# Sequence changes in a minibinder against CbpM

## The starting design and how it sits

The target is chaperone modulatory protein CbpM from Amorphus; the sequence used may be a single domain of it. The binder is a minibinder of 71 residues. Every structure and every outcome below is computed, read from a model's own assessment of the predicted interface, and nothing has been measured.

Target sequence: MSYTEDQVVATVETLSVERLRRWVAEGWIIPATGEAVLTFTEIDVARVRLVCHLTDELDVGEEAVPVILSLLDQVHGLRGELKRLAGAIERQPETVRDAIRRELEPDRTG

Starting binder sequence: MDFYEMVDRMMRKTVKIIAAIMGLLYYRRSKNGDGDEEGARKLRRVFKSIMAFVMVDDEESYEEYDERRRR

Here is the predicted structure of the unmutated complex.
């Protein structure tokens, strides 16, 4: 699902088009660009809300925002990688899945 | 419990740790002498927005998003 600038602003209560455009210009928000018009996805909306909360609620300095965003991007990416691994394991025969589960569930492997 | 659930649990713990660290840094820096209830409410909102961002499962894959983010 894609959102326009106006749709993002309508969805996020304290956001203005000017703030959104500033964050895009600063690189804090990187749209899923169509050539003629900026488009945003669900993760972009979640990220915009996050930036609003960091700046408005926690008064995080502008120098720290990109660092926090970079670290959280890495966490999101790691989750994606782990989900792919989980999916590959889930496609294995039950004997393989059980063996892996035993290695992870007991205190340690033998 | 399947391996997808194991990943979800790991991610929720990770976000909780991140939020705890941010909370400690916020209180140390802001010098909240009073009104800690308001600070806790603000941190709860930030925690929820971090969780929402990290746990997004939508049509765009994490690979597509990561490629946009890599410069």
């Amino acid at each position: 699902m894609s959102y326009t600038e106006d749709q993002v602003v309508a969805t996020v209560e304290t956001l203005s088009v000017e703030r959104l455009r500033r964050w895009v210009a600063e690189g804090w928000i990187i749209p899923a660009t169509g050539e003629a018009v900026l488009t945003f996805t669900e993760i972009d909306v979640a990220r915009v809300r996050l930036v609003c909360h960091l700046t408005d609620e926690l008064d995080v300095g502008e120098e720290a925002v990109p660092v926090i965003l970079s670290l959280l991007d890495q966490v999101h990416g790691l989750r994606g990688e782990l989900k792919r691994l989980a999916g590959a394991i889930e496609r294995q025969p039950e004997t393989v899945r059980d063996a892996i589960r035993r290695e992870l569930e007991p205190d340690r492997t033998g | 419990m399947d391996f997808y659930e194991m990943v979800d649990r790991m991610m929720r713990k990770t976000v909780k740790i991140i939020a705890a660290i941010m909370g400690l840094l916020y209180y140390r820096r802001s010098k909240n002498g009073d009104g800690d209830e308001e600070g806790a409410r603000k941190l709860r909102r930030v925690f929820k927005s971090i969780m929402a961002f990290v746990m997004v499962d939508d049509e765009e894959s994490y690979e597509e998003y990561d490629e946009r983010r890599r410069r």

The binder folds into three helices joined by loops. Helix 1 lies along the later helices of the target. Near its start, binder F3 rests against A86, I89, E90, R97, I100 and R101 of the target, while Y4 covers A86, G87 and E90. Further along, D8 forms a salt bridge with target R79, and Y26 reaches L58. Helix 2 places F53 in a pocket lined by I43, A46, R47, L50, L72 and D73 of the target, with R45 paired to E57. The loop after it carries V56, beside I43, and D57, which is paired with R79 and K83. Helix 3 brings Y65 to I43, R47 and D73, and sets R68 and R69 near the target loop around I30, where they form salt bridges with D44 and D73. Each candidate below is built on the parent sequence, the best design up to that point.

## F to V at position 3

The first candidate changes F to V at position 3, near the start of helix 1, and the substitution is predicted to be harmful. F3 spans six target residues and also makes a backbone hydrogen bond to E90. V3 keeps that bond and stays against A86, I89 and E90, but no longer reaches R97, I100 or R101. The likely reason is size: valine is too small to cover the surface that phenylalanine fills. The parent sequence keeps F3.

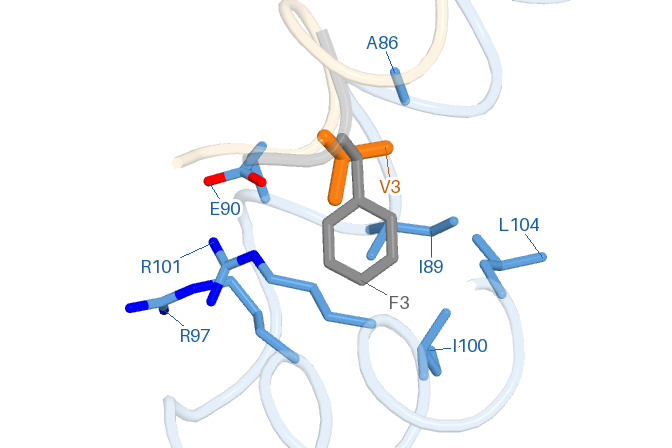
F to V at position 3, with the old side chain in gray, the new one in orange, and target residues A86, I89, E90, R97, I100, R101 and L104 in blue. Dashes in these pictures mark polar contacts in a single prediction; a bond that most other predictions lack is treated as absent in the text.

## A to G at position 52

This candidate changes A to G at position 52 in helix 2. The substitution is predicted to be harmless, with no real gain or loss, and it is not carried forward. A52 comes only loosely near target A46, and G52 does the same. Elsewhere, S49 gains contact with R49 of the target and Y65 loses its hydrogen bond to D73. A residue with so little to do at the interface probably has little to lose when its side chain shrinks.

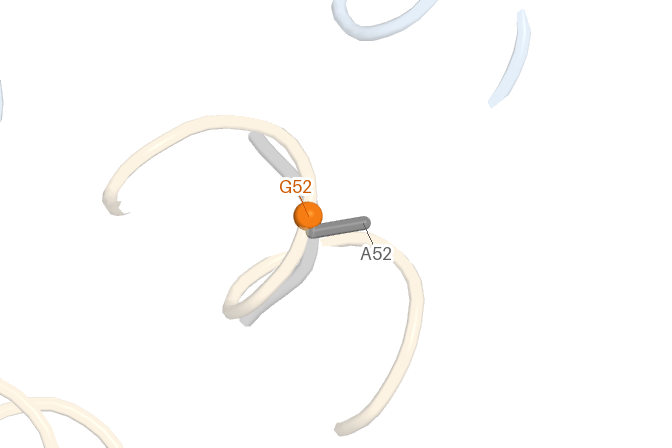
A to G at position 52, where no target residue is close enough to be drawn.

## F to L at position 3 with M to F at position 22

Two substitutions in helix 1 are made together here, F to L at position 3 and M to F at position 22. The pair is predicted to be harmful, and the parent sequence is unchanged. L3 touches only I89 of the target and loses the backbone hydrogen bond to E90. F22, by contrast, settles against L54, L58 and I68, where M22 was only loosely placed. The loss of the aromatic ring at position 3 may outweigh the new contacts at position 22, but the pair does not separate the two effects.

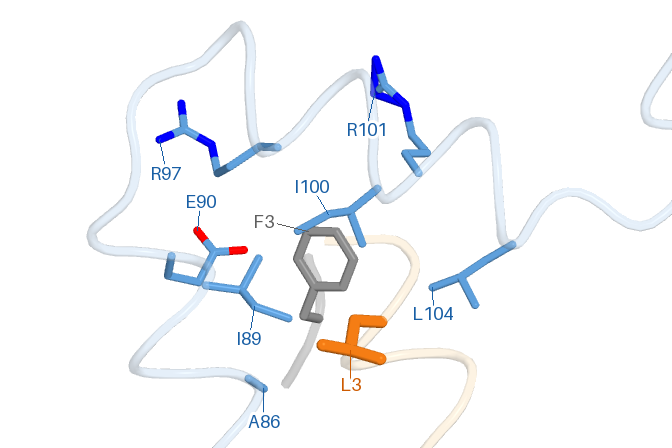
F to L at position 3, with target residues A86, I89, E90, R97, I100, R101 and L104.

## Y to I at position 26

At position 26, near the end of helix 1, Y is changed to I. This is predicted to be harmful, so Y26 stays. Both side chains rest against target L58, and the contacts alone do not explain the result. Isoleucine is smaller and lacks the aromatic ring, which may leave this edge less well covered.

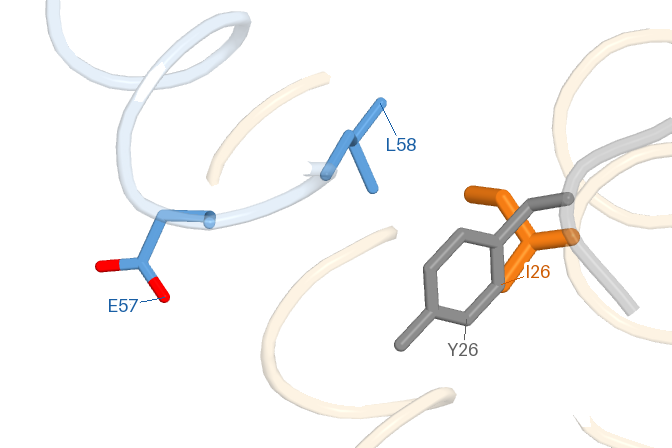
Y to I at position 26, with target residues E57 and L58.

## Y to R at position 26 with I to L at position 50 and A to F at position 52

This candidate combines Y to R at position 26, I to L at position 50 and A to F at position 52. Together they are predicted to be severely harmful, and none is kept. In the parent sequence Y26 meets L58, I50 meets L72 and A52 lies near A46. The model no longer places the new binder with any certainty, so its contacts cannot be read. A charged arginine is an unlikely partner for L58, but the fault cannot be assigned to one substitution.

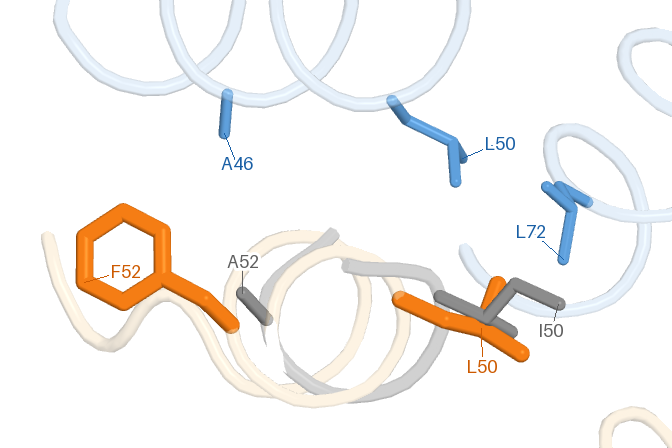
I to L at position 50 and A to F at position 52, with target residues A46, L50 and L72.

## M to P at position 11

M is changed to P at position 11, within helix 1, and the substitution is predicted to be harmful. M11 lies against target R79, whereas P11 moves to L82. New contacts appear nearby, with V7 reaching K83, T14 reaching V75 and I17 reaching L71. Against these, Y26 loses L58, F53 loses L50 and the backbone hydrogen bond from V56 to R79 disappears. Proline fits poorly inside a helix, which may be why the changes spread so far. The parent sequence keeps M11.

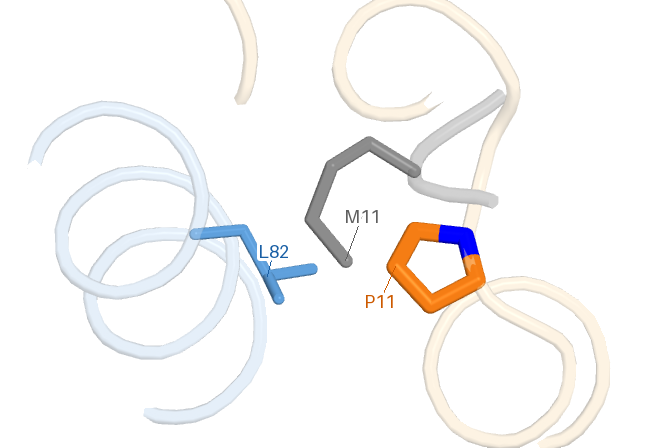
M to P at position 11, with the old binder laid onto the new pose and target residue L82.

## R to Y at position 69

In helix 3, R is changed to Y at position 69. The substitution is predicted to be helpful, and Y69 enters the parent sequence. R69 lies against I30 and D73 of the target and forms a salt bridge with D73. Y69 gives up that salt bridge, stays against I30, hydrogen-bonds to its backbone, and adds both packing and a hydrogen bond with R47. An uncharged aromatic side chain probably suits a site shared by I30 and the positive R47 better than a second positive charge does.

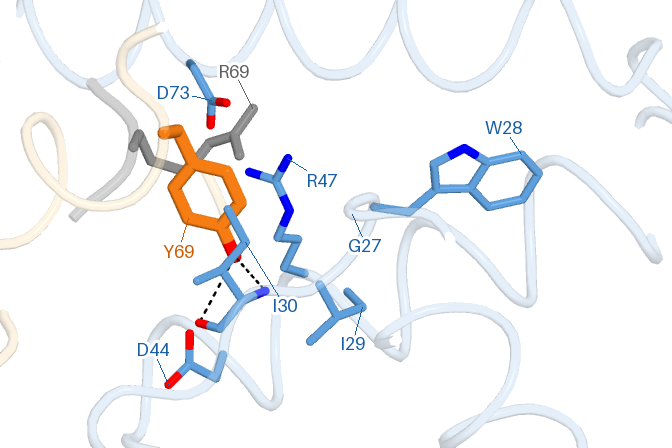
R to Y at position 69, with target residues G27, W28, I29, I30, D44, R47 and D73.

## R to G at position 9 with M to Y at position 11

Two helix 1 substitutions are combined, R to G at position 9 and M to Y at position 11. The pair is predicted to be strongly harmful, and the parent sequence stands. Neither R9 nor G9 has a lasting contact with the target. Y11 keeps the neighbors of M11, V75 and R79, and adds contact and a hydrogen bond with H76. Local contacts therefore do not account for the result. Glycine tends to loosen a helix, which is one possible cause, though the two effects are not separated.

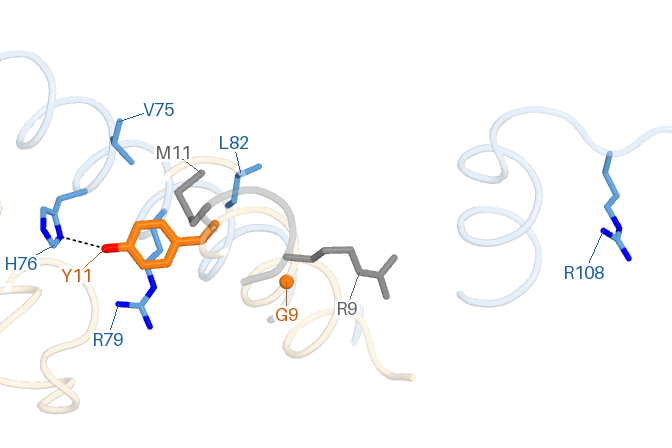
R to G at position 9 and M to Y at position 11, with target residues V75, H76, R79, L82 and R108.

## D to P at position 57 with Y to D at position 62 and Y to R at position 65

This candidate changes D to P at position 57, Y to D at position 62 and Y to R at position 65. The combination is predicted to be very harmful, and nothing from it is kept. D57 loses its salt bridges with target R79 and K83. Y62 gives up H76, G80 and a hydrogen bond to R79, and D62 finds no stable replacement. Y65 leaves I43, R47 and D73, while R65 only comes near H76. Losing the negative charge that faces R79 and K83 is a plausible contributor, but the shares of the three cannot be told apart.

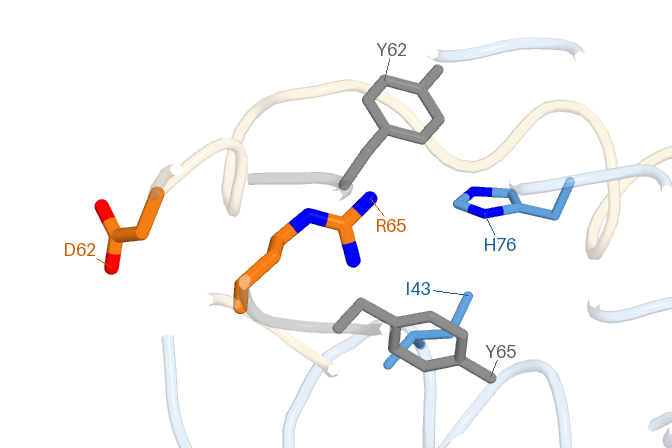
Y to D at position 62 and Y to R at position 65, with the old binder laid onto the new pose and target residues I43 and H76.

## K to R at position 42 with R to K at position 45

In helix 2, K becomes R at position 42 and R becomes K at position 45. The exchange is predicted to be helpful, and both substitutions are carried forward. R42 stays against target E57, as K42 does. K45 retains the salt bridge with E57 and the backbone hydrogen bond to H53, and now also lies against H53. Both positions keep the positive charge that suits E57, and the rearrangement may simply fit a little better; which substitution matters more is unknown.

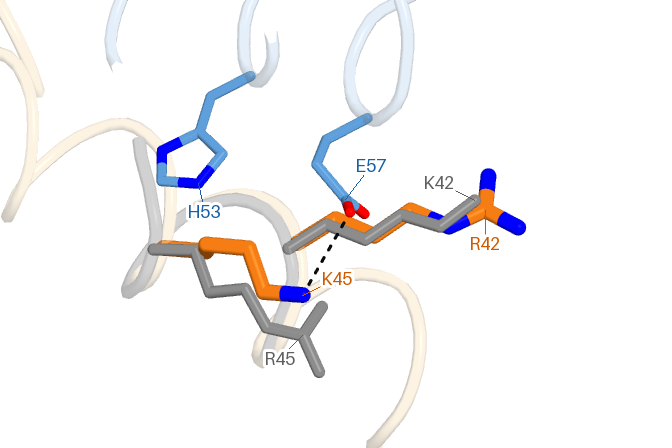
K to R at position 42 and R to K at position 45, with target residues H53 and E57.

## Y to H at position 4

Y is changed to H at position 4, close to the start of helix 1, and this is predicted to be harmful. Y4 covers A86, G87 and E90 of the target, while H4 touches only A86. The smaller ring of histidine probably covers too little of this surface. Y4 remains in the parent sequence.

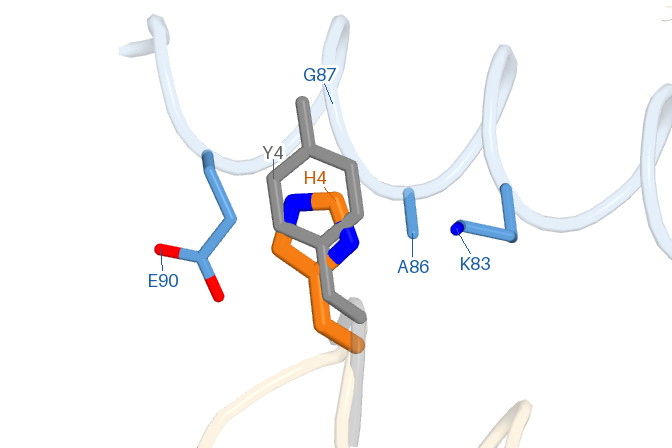
Y to H at position 4, with target residues K83, A86, G87 and E90.

## Y to R at position 69

Position 69 is changed again, this time from Y to R, which restores the starting residue. The substitution is predicted to be harmful, and Y69 is retained. R69 recovers its salt bridge with target D73 and stays against I30, but the contacts with I29 and R47 and the hydrogen bonds to R47 and the I30 backbone are gone. As before, a positive side chain near R47 seems a poorer match than tyrosine, even with D73 close by.

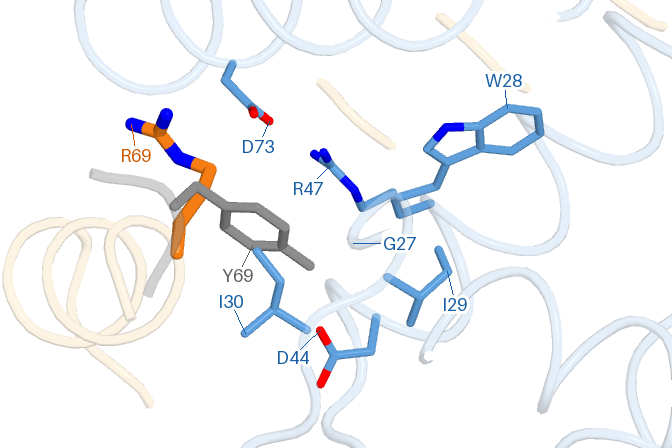
Y to R at position 69, with target residues G27, W28, I29, I30, D44, R47 and D73.

## M to W at position 55

At the end of helix 2, M is changed to W at position 55. The substitution is predicted to be harmful, and M55 stays. W55 still lies against target R79 but loses the backbone hydrogen bond that M55 makes to it. V56 loses its own backbone bond to R79, and K45 loses the one to H53. R29 does gain a salt bridge with D59. The bulk of tryptophan may push this part of the backbone out of place.

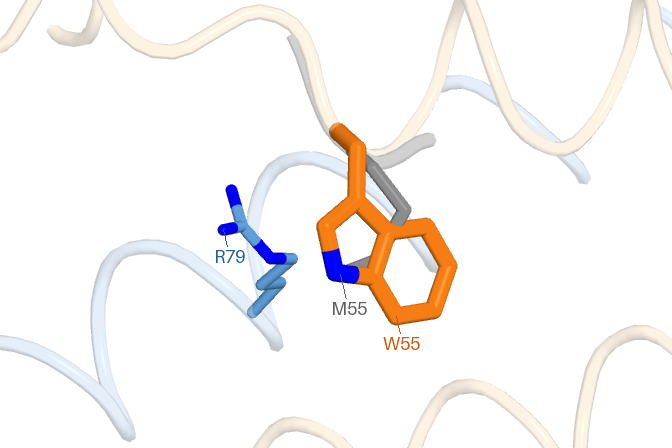
M to W at position 55, with target residue R79.

## M to L at position 22 with K to E at position 48 and D to S at position 58

Three substitutions come together: M to L at position 22, K to E at position 48 and D to S at position 58. The set is predicted to be helpful, and all three join the parent sequence. L22 rests against target I68, where M22 is only loosely near L54 and L58. Position 48 has no stable target contact before or after. D58 gives up its hydrogen bonds to T41 and to the backbone of E42 and I43, and S58 makes none in return. Removing a negative charge beside E42 may ease repulsion, but the gain cannot be assigned to any one of the three.

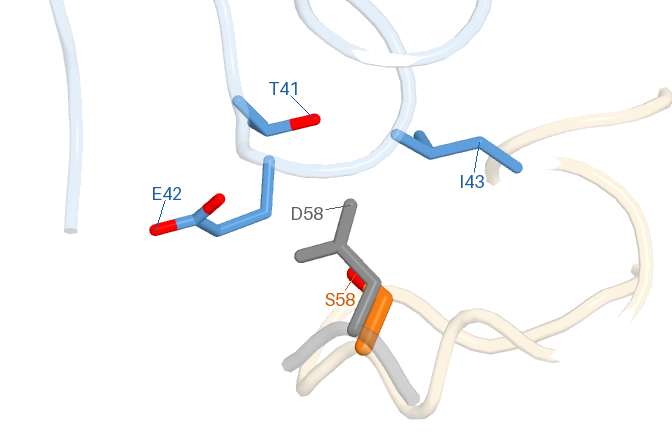
D to S at position 58, with target residues T41, E42 and I43.

## I to M at position 50 with V to P at position 56 and R to K at position 68

This candidate changes I to M at position 50, V to P at position 56 and R to K at position 68. The set is predicted to be severely harmful, and none of it is adopted. M50 keeps L72 and adds L50 of the target. K68 keeps its salt bridge with D44 and its hydrogen bond to the I30 backbone, but leaves P31 and A32. P56 loses both I43 and the backbone hydrogen bond to R79. Proline's rigidity may disturb the loop, although the combination does not prove it.

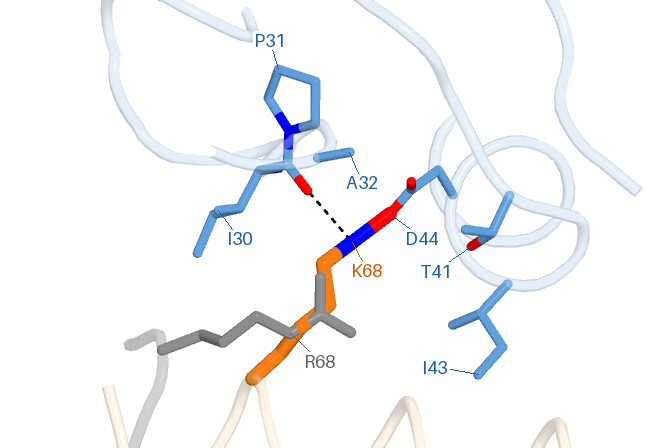
R to K at position 68, with target residues I30, P31, A32, T41, I43 and D44.

## Y to D at position 62

Y to D at position 62 in helix 3 is now tried alone, and it is predicted to be harmful. Y62 sits loosely near H76, G77, E81 and R84 of the target. D62 lies against H76 and gains a salt bridge with K83, so its own contacts do not explain the loss. Elsewhere, D8 loses its salt bridge with R79, L22 loses I68 and Y26 loses V60. A small charged residue may be a poor substitute for a broad aromatic one here. Y62 is kept.

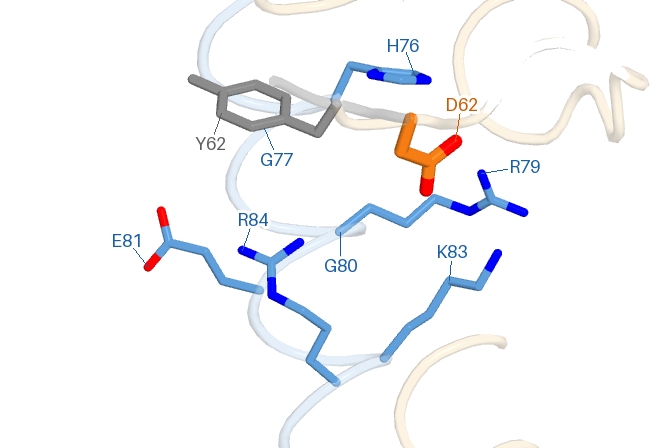
Y to D at position 62, with target residues H76, G77, R79, G80, E81, K83 and R84.

## V to P at position 56 with Y to N at position 65 and D to S at position 66

This candidate combines V to P at position 56, Y to N at position 65 and D to S at position 66. Together they are predicted to be strongly harmful, and the parent sequence is unchanged. P56 again loses I43 and the backbone hydrogen bond to R79, moving to H76. N65 stays against I43 but drops the hydrogen bonds to R47 and D73. D66 has no lasting target contact, and S66 only approaches H76. Asparagine is smaller than tyrosine and may not reach as far, though the three effects remain mixed.

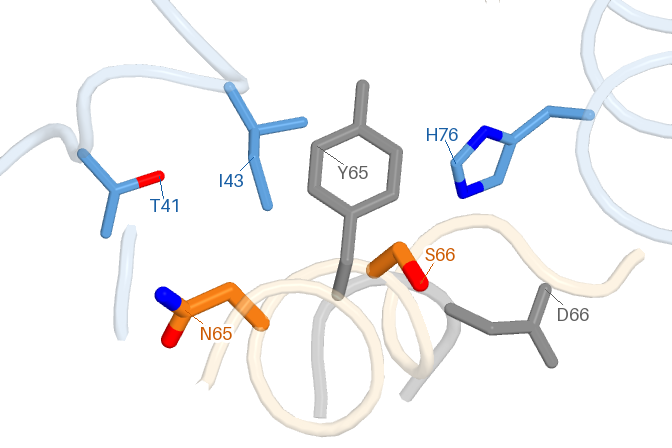
Y to N at position 65 and D to S at position 66, with the old binder laid onto the new pose and target residues T41, I43 and H76.

## The best design

The best design is the parent sequence that emerges from the M22L, K48E and D58S candidate. It differs from the start by those three substitutions together with K42R, R45K and R69Y, and it is predicted to be far better than the starting design.

Best binder sequence: MDFYEMVDRMMRKTVKIIAAILGLLYYRRSKNGDGDEEGARRLRKVFESIMAFVMVDSEESYEEYDERYRR

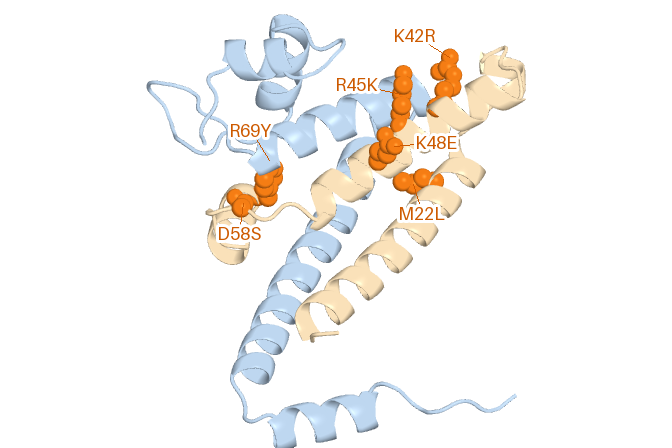
The whole complex, with the target in pale blue, the binder in pale orange, and the side chains that differ from the start as orange spheres.

## What this target wants from a binder

The predictions favor large aromatic residues at the start of helix 1. F3 covers the surface from A86 to R101 of the target, and Y4 covers A86, G87 and E90; valine at position 3 and histidine at position 4 are both predicted to be harmful. An aromatic residue is also favored at position 26, beside L58, and at position 62, near H76, though the contacts explain those two preferences less well.

At position 69, tyrosine is favored over arginine in both directions tested, which suggests that the site beside I30 and R47 prefers an uncharged aromatic side chain to a positive one. Y65 bridges I43, R47 and D73, and its replacements appear only in harmful combinations, so its importance is likely but not isolated.

Positive side chains at positions 42 and 45 suit E57, with arginine at 42 and lysine at 45 favored as a pair. D57 faces R79 and K83, where a negative charge makes sense, but its loss is tested only alongside other changes. The benefit of L22, E48 and S58 is likewise known only for the three together.

Proline is best avoided at position 11 inside helix 1. It is also suspect in the loop at positions 56 and 57, where it appears only in strongly harmful combinations. Tryptophan at position 55 is disfavored as well, and it coincides with the loss of backbone hydrogen bonds to R79. Position 52 tolerates glycine, which makes it a poor place to look for gains by trimming. Finally, an added contact is not enough by itself: D62 gains a salt bridge and is still predicted to be harmful.